User: The target is the conjugal transfer protein TraR from Gammaproteobacteria.

Target sequence: MNEQLKQQLHLQLQQMLESLLAQIAAQTSDVQVVELDQSRLGRLSRIDALQGQQMELETARRKQHQLQVIEGALLRINSDEYGSCFVCGEDIDLNRLMFDPTVTRCINCS

Starting nanobody, numbered sequentially along the chain: QVQLVETGGGLVQPGGSLRLSCTASGFTGIILYMTWYRQAPGKQRELVAVILAENGNPNYTDSVRGRFTISRDNTKNMVYLQMNSLKPEDTAVYYCNVSSNESWGQGTQVTVSS

Predicted starting complex, target first:
């Protein structure tokens, strides 16, 4: 992999990291509050609020996982371990890396 | 093992200020960003602020934007949180972290009460 492409992918990974962290910060303050009818509070209304909270928790977990994926790619690109399939050691196709710089496996090991 | 030590918490009146400090030690990789989180009783730990290591760009949750400032000292692996115009809603235990490290320090208690 030439140094110009590696620098381009490094910049792309940094931009992905910054964007995801900004989303996580914004999402914490944008938690939707389900309006409950206080005069008719019941088990069903409480169940709906809990389901909404669980969906937001699952979204946050997916974003935390994506953070780890981006961080792993950044650590590899800084250490000359970038672009080789984790399973077989062969080069990962450059088009795959340009589309998703976080991939760790070639098409045959995916 | 990463060790995180938070200091600077305390009891303060609404409208007051506090400055939190965090030291990170034992980290053997590259720090990509540093964070402050908080956890109020009965609530989940939430991100408050983040600062990117490469460019120093901060991001904040909307509830603290304009009141809190995250900063770092590159020479000492320290991160700070300047908290101004404190509100009772800011009452929580505050935790720092580095990148996606999964361990936590003891945190520092911030209590905003008259």
């Amino acid at each position: 992999m030439n140094e110009q492409l590696k620098q381009q992918l490094h910049l792309q990974l940094q931009q992905m990291l910054e964007s995801l962290l900004a989303q996580i910060a914004a999402q914490t303050s944008d938690v939707q509050v389900v309006e409950l009818d206080q005069s008719r509070l019941g088990r069903l209304s409480r169940i709906d609020a809990l389901q909404g909270q669980q969906m937001e928790l699952e979204t946050a977990r997916r974003k935390q996982h994506q953070l780890q994926v981006i961080e792993g790619a950044l650590l590899r690109i800084n250490s000359d371990e970038y672009g080789s399939c984790f399973v077989c050691g062969e080069d990962i196709d450059l088009n795959r890396l340009m589309f998703d710089p976080t991939v760790t496996r070639c098409i045959n090991c995916s | 093992q990463v060790q995180l030590v938070e200091t600077g918490g305390g009891l303060v009146q609404p409208g007051g200020s506090l400055r939190l400090s965090c030291t990170a030690s034992g980290f053997t990789g590259i720090i990509l960003y540093m964070t402050w989180y908080r956890q109020a009783p009965g609530k989940q730990r939430e991100l408050v602020a983040v600062i990117l290591a490469e460019n120093g760009n901060p991001n904040y949750t909307d509830s603290v934007r304009g009141r809190f400032t995250i900063s770092r000292d590159n020479t000492k692996n320290m991160v700070y949180l300047q908290m101004n115009s404190l509100k009772p809603e800011d009452t929580a235990v505050y935790y720092c972290n580095v990148s996606s490290n999964e361990s936590w320090g003891q945190g520092t208690q911030v209590t905003v009460s008259s």

Reply: All structures and effects on binding described here are predicted by computation, not measured in a laboratory.

User: The first round is L52F, in the nanobody's CDR2, where leucine rests against the target's L17 and E18. What happens?

Reply: The change is predicted to diminish binding sharply. The nanobody adopts a different pose, with F52 against the target's G72, L75, R76 and F86. The larger ring may not fit the original arrangement in this sequence. The starting design remains the template.

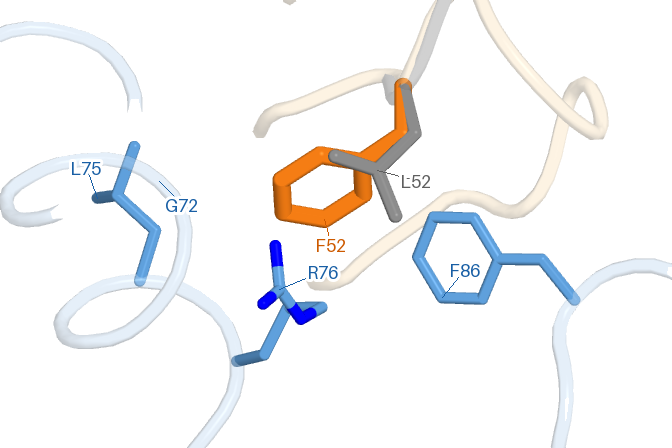
L52F with target residues G72, L75, R76 and F86, the old binder overlaid on the new pose; the old side chain is gray, the new one orange and the target's residues blue. In every panel, a dashed line is a polar contact in that particular model; some don't hold up in repeat predictions, and the text doesn't count them.

User: What about A53V, next door? That alanine has no consistent contact with the target.

Reply: Predicted binding is essentially unchanged. Valine makes no lasting contact either, so its extra carbons apparently have nothing to bury against. The template keeps A53.

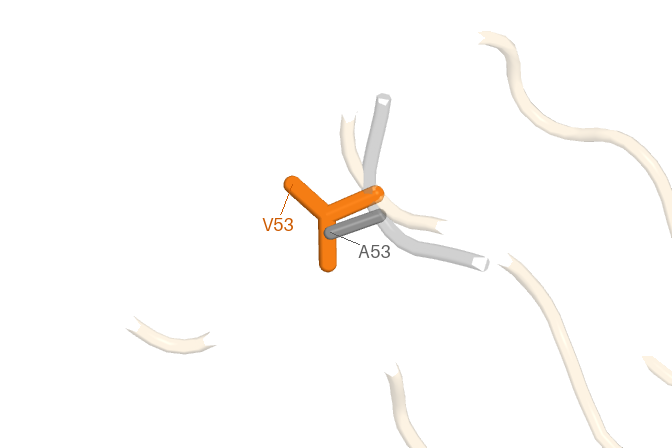
A53V, with no target residue near enough to be drawn.

User: In CDR3, S99 only grazes the target's E71. How does S99N fare?

Reply: It is expected to reduce affinity greatly, so serine stays. Asparagine still just brushes E71, while the binder's E54 loses contact with the target's Q14. That distant loss suggests the longer side chain disturbs how the nanobody sits, though the local contacts don't show how.

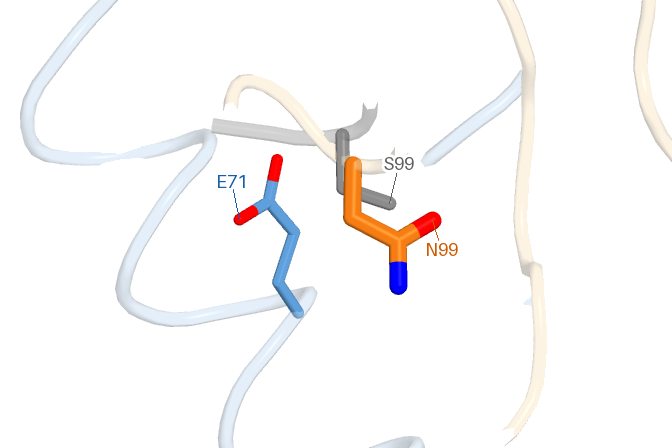
S99N beside the target's E71.

User: And I30D? This CDR1 isoleucine lies against the target's L75.

Reply: I30D is predicted to diminish binding and is left out. Aspartate hardly reaches L75. A short, charged side chain is probably a poor substitute for a hydrocarbon one in covering that leucine.

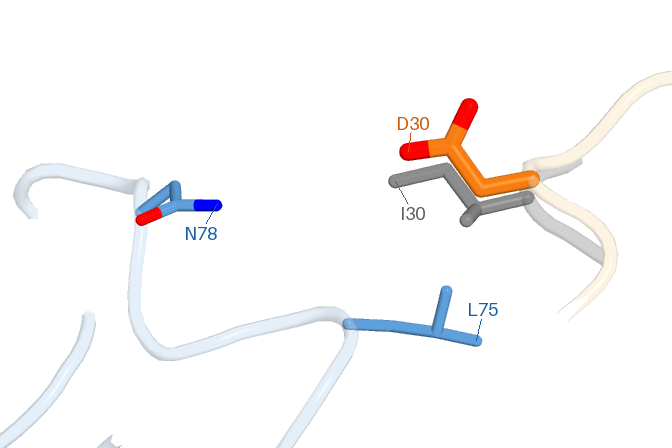
I30D near the target's L75 and N78.

User: Also in CDR1, L32 touches the target's E71 and L74. What does L32W do?

Reply: This change is expected to enhance affinity. Tryptophan keeps those contacts and extends to L75, so its broad ring likely buries more of the nonpolar surface on this helix. The L32W design becomes the template.

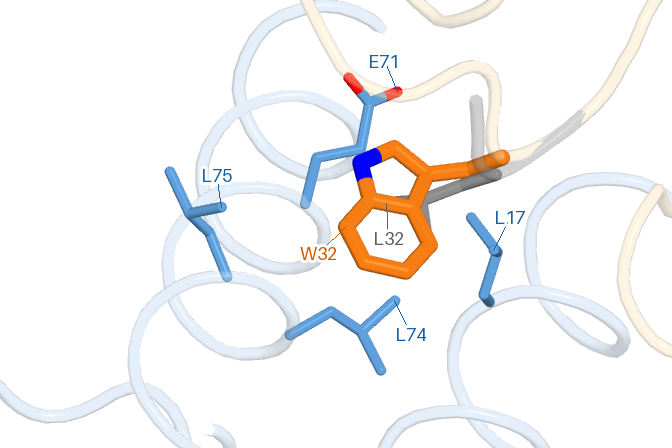
L32W among the target's L17, E71, L74 and L75.

User: Next is V50L in CDR2, where valine sits against the target's L21.

Reply: A large drop in affinity is predicted, and V50 stays. Leucine still meets L21, but the binder's framework residue T61 loses its hydrogen bond to the backbone of the target's A25 and touches T28 instead. The space seems sized for valine, with a longer side chain nudging nearby parts of the interface out of register.

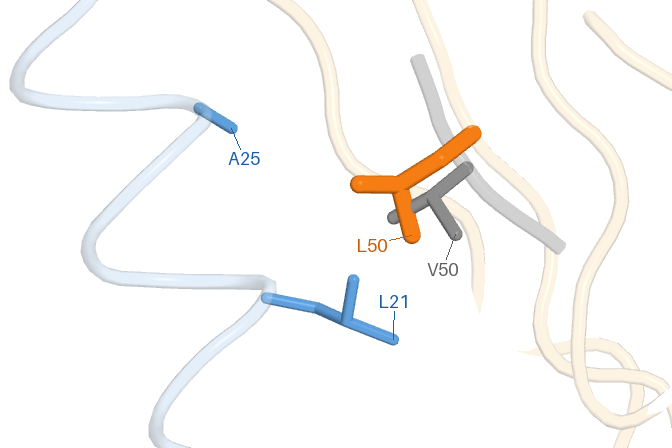
V50L with the target's L21 and A25.

User: N59, in CDR2, contacts the target's A22. What comes of N59G?

Reply: It is predicted to diminish binding substantially and is not kept. Glycine has no stable contact with the target, and the hydrogen bond from the binder's N57 to the target's E18 disappears too. Removing the side chain may both leave a gap and make this stretch of backbone too flexible.

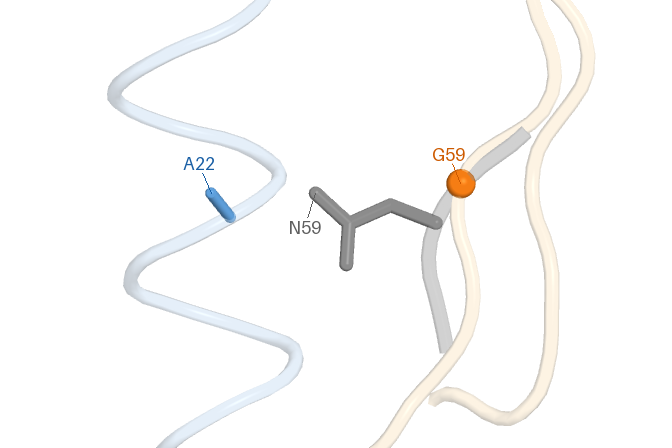
N59G near the target's A22.

User: Y33 in CDR1 touches the target's L17, L21, L67 and E71, and hydrogen-bonds to E71. How about Y33M?

Reply: Methionine here is expected to reduce affinity severely, so the tyrosine remains. No reliable binding pose emerges, which leaves the new contacts unknown. Tyrosine presumably suits this spot because its ring covers leucines while its hydroxyl can pair with the glutamate. Methionine has neither ring nor hydroxyl.

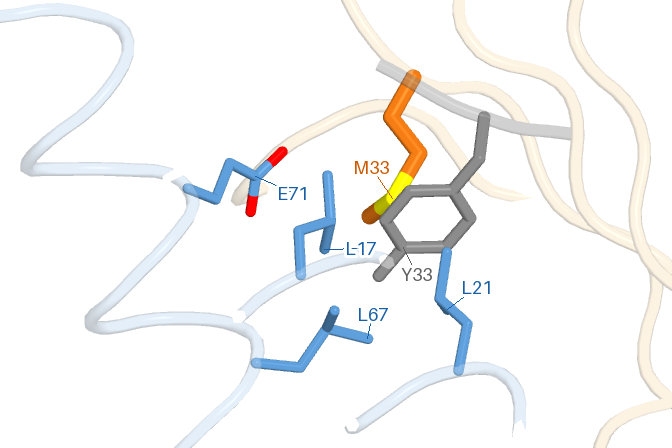
Y33M with the target's L17, L21, L67 and E71.

User: L52F comes up again, now on the template carrying W32, where L52 touches only the target's E18. What is the result?

Reply: This time it is predicted to boost binding. F52 lies against L17, E18 and L21, plausibly covering the leucines better. The binder's N55 takes over from N57 in hydrogen-bonding to E18, and N59 eases off A22.

Only L32W separates this variant from the one in the first round, so the effect of phenylalanine depends on that background. Perhaps W32 anchors the pose well enough for the ring to settle here. The template now carries L32W+L52F.

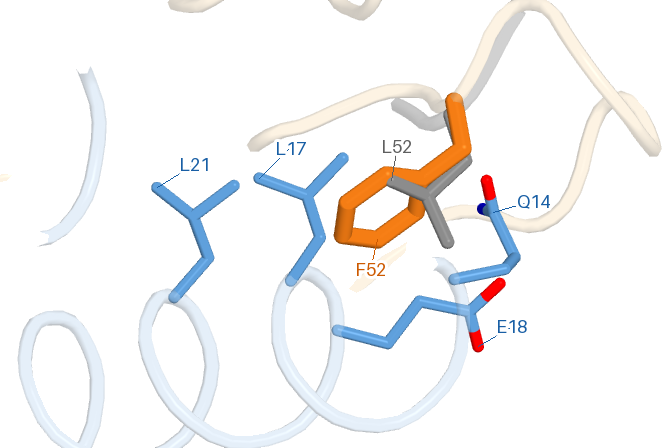
L52F with the target's Q14, L17, E18 and L21.

User: In CDR3, E102 forms a hydrogen bond with the target's Q68. What does E102H do?

Reply: Expected affinity is much reduced, and E102 stays. Histidine still bonds to Q68, but over in CDR2, F52 loses the target's L17 and E54 loses Q14. Accommodating the ring may tilt the nanobody, so preserving a local bond need not preserve the wider interface.

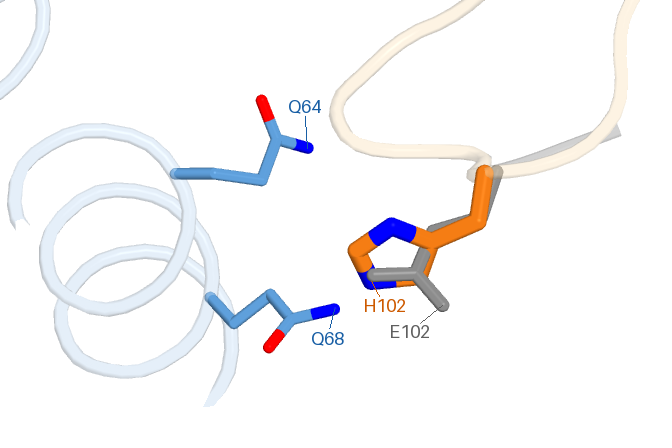
E102H beside the target's Q64 and Q68.

User: What about S99N on the current template? The serine still makes only glancing contact with the target's E71.

Reply: Again, it is predicted to diminish binding greatly. The nanobody takes up another pose, with N99 against the target's F86. With the same outcome in both backgrounds, this position seems to have little room for asparagine. The template keeps S99.

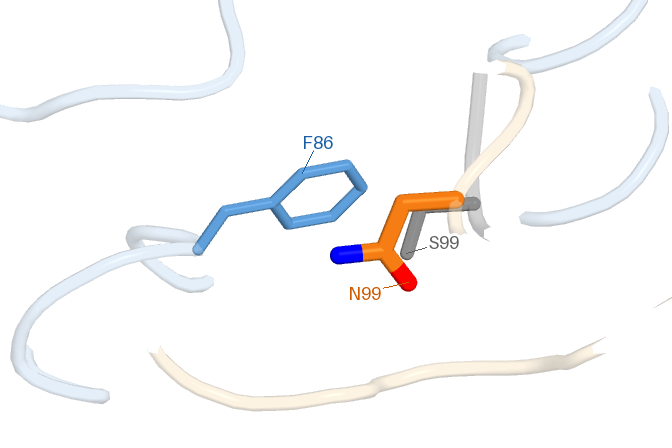
S99N with the target's F86, the old binder overlaid on the new pose.

User: Then V50F, replacing the valine that rests on the target's L21?

Reply: That is expected to reduce affinity considerably and is not carried forward. The pose shifts, bringing F50 against the target's L75. The binder's W32 loses L75, E54 loses Q14, and N55 no longer bonds to E18. As with leucine, the likely trouble is excess bulk, even though the side chain is still hydrophobic.

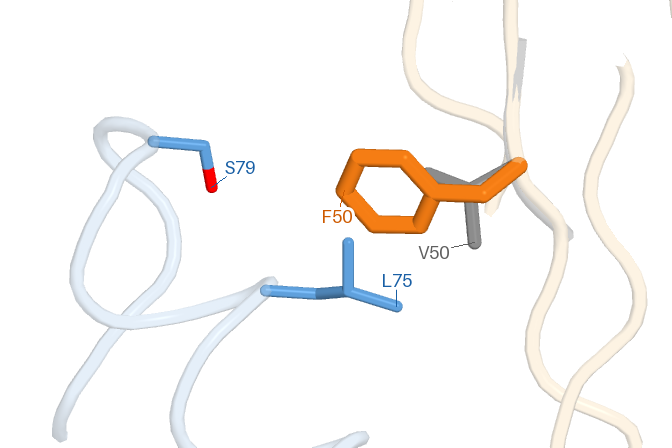
V50F with the target's L75 and S79, the old binder overlaid on the new pose.

User: N55 in CDR2 hydrogen-bonds to the target's E18. How does N55E turn out?

Reply: Binding is predicted to diminish steeply, and no trustworthy pose is found. Asparagine's amide can donate a hydrogen bond to E18, whereas a charged glutamate cannot and would probably repel it. N55 is retained.

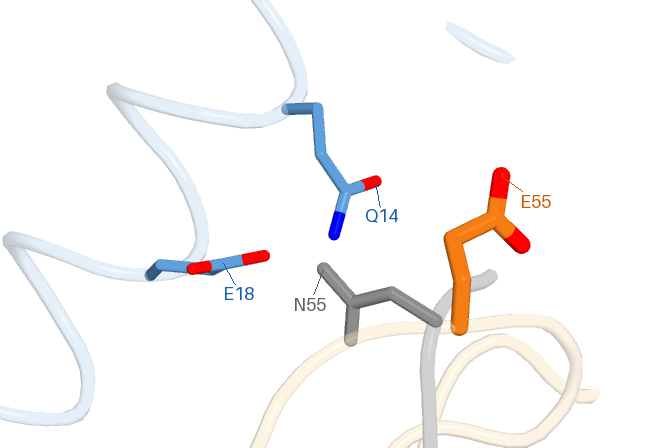
N55E with the target's Q14 and E18, the variant overlaid on the earlier design's pose.

User: Back at E102, with its hydrogen bond to the target's Q68, what about E102N?

Reply: Affinity is expected to stay about the same, and the template keeps E102. Asparagine has no persistent target contact, so both the Q68 bond and the negative charge appear dispensable. That points to histidine's shape or bulk as the likelier cause of its effect.

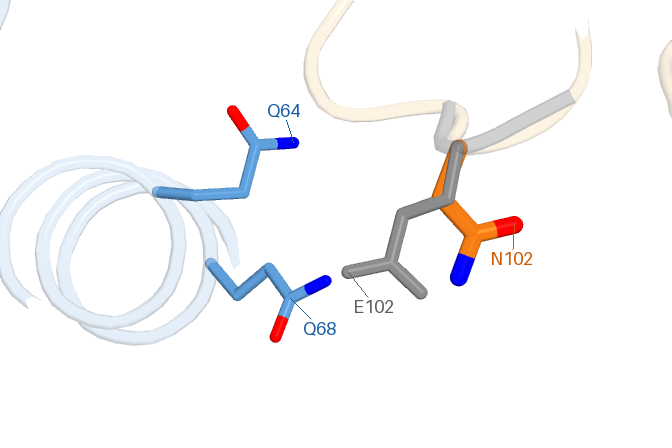
E102N near the target's Q64 and Q68.

User: The next change is S99D, at the serine that skims the target's E71.

Reply: A large reduction in affinity is predicted, with no dependable pose, so S99 remains. Aspartate is about the size of asparagine and may crowd the position in the same way. It also brings a negative charge near E71, which could add repulsion.

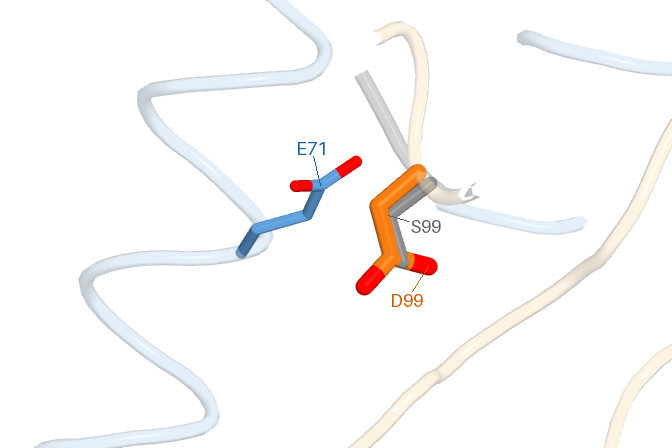
S99D with the target's E71, the variant overlaid on the earlier design's pose.

User: And Y33I? In this template, the tyrosine touches the target's L17, L21 and E71 and keeps its hydrogen bond to E71.

Reply: Isoleucine is predicted to diminish binding drastically, and Y33 stays. As with methionine, the modelled complex is too uncertain to read contacts from. Hydrophobicity alone seems insufficient, although these changes cannot tell us whether the ring or the hydroxyl matters more.

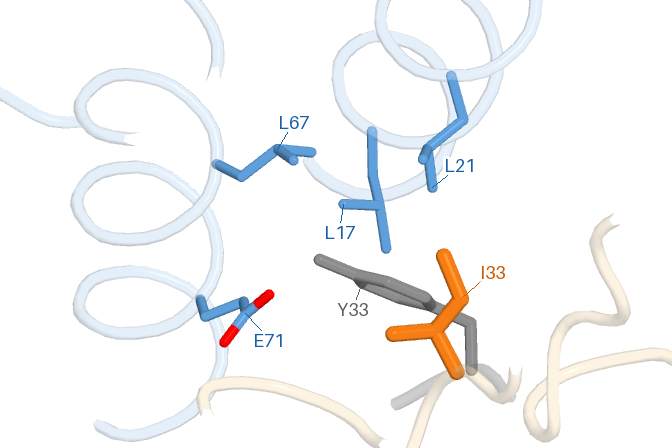
Y33I with the target's L17, L21, L67 and E71, the variant overlaid on the earlier design's pose.

User: N59 now only brushes the target's A22. What happens with N59S?

Reply: Predicted binding holds roughly steady, and the template keeps N59. Serine touches A22 just as lightly, so the amide seems unnecessary here. Glycine was tried when this position lay more firmly against A22, so the contrast could reflect either its flexibility or the different template.

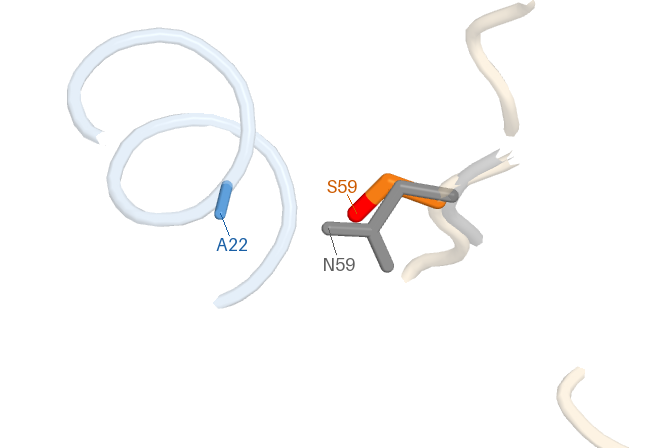
N59S near the target's A22.

User: Which design is best overall?

Reply: It is L32W+L52F, which is expected to enhance affinity greatly over the starting nanobody and has a confidently predicted interface.

Its sequence is: QVQLVETGGGLVQPGGSLRLSCTASGFTGIIWYMTWYRQAPGKQRELVAVIFAENGNPNYTDSVRGRFTISRDNTKNMVYLQMNSLKPEDTAVYYCNVSSNESWGQGTQVTVSS

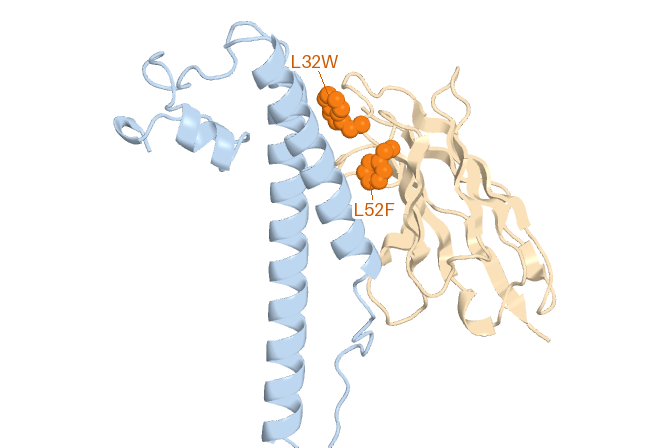
The whole final complex, with the target pale blue, the binder pale orange and the side chains that differ from the start as orange spheres.

User: So what does this target want from a binder?

Reply: The predictions favor nonpolar cover for the leucines on its helices, with hydrogen-bond donors for the glutamates beside them. In CDR1, that means a hydrophobic I30 on the target's L75, a broad W32 across E71, L74 and L75, and Y33 reaching L17 and L21 while bonding to E71. In CDR2, it means a compact V50 on L21, a neutral N55 bonding to E18, and F52 over L17, E18 and L21, with that ring favored only alongside W32.

Other modelled contacts were never changed directly, so their importance is less certain. The binder's L47 meets the target's I24 and A25, T61 bonds to the A25 backbone, E54 touches Q14, and S100 bonds to Q64 and E71. There is some latitude in the binder, with valine tolerated at 53, serine at 59 and asparagine at 102.

The predictions argue against acidic side chains at binder positions 30, 55 and 99, aliphatic replacements for Y33, glycine at 59 and histidine at 102. They also favor keeping V50 and S99 small, since every larger side chain tried there is expected to reduce affinity sharply.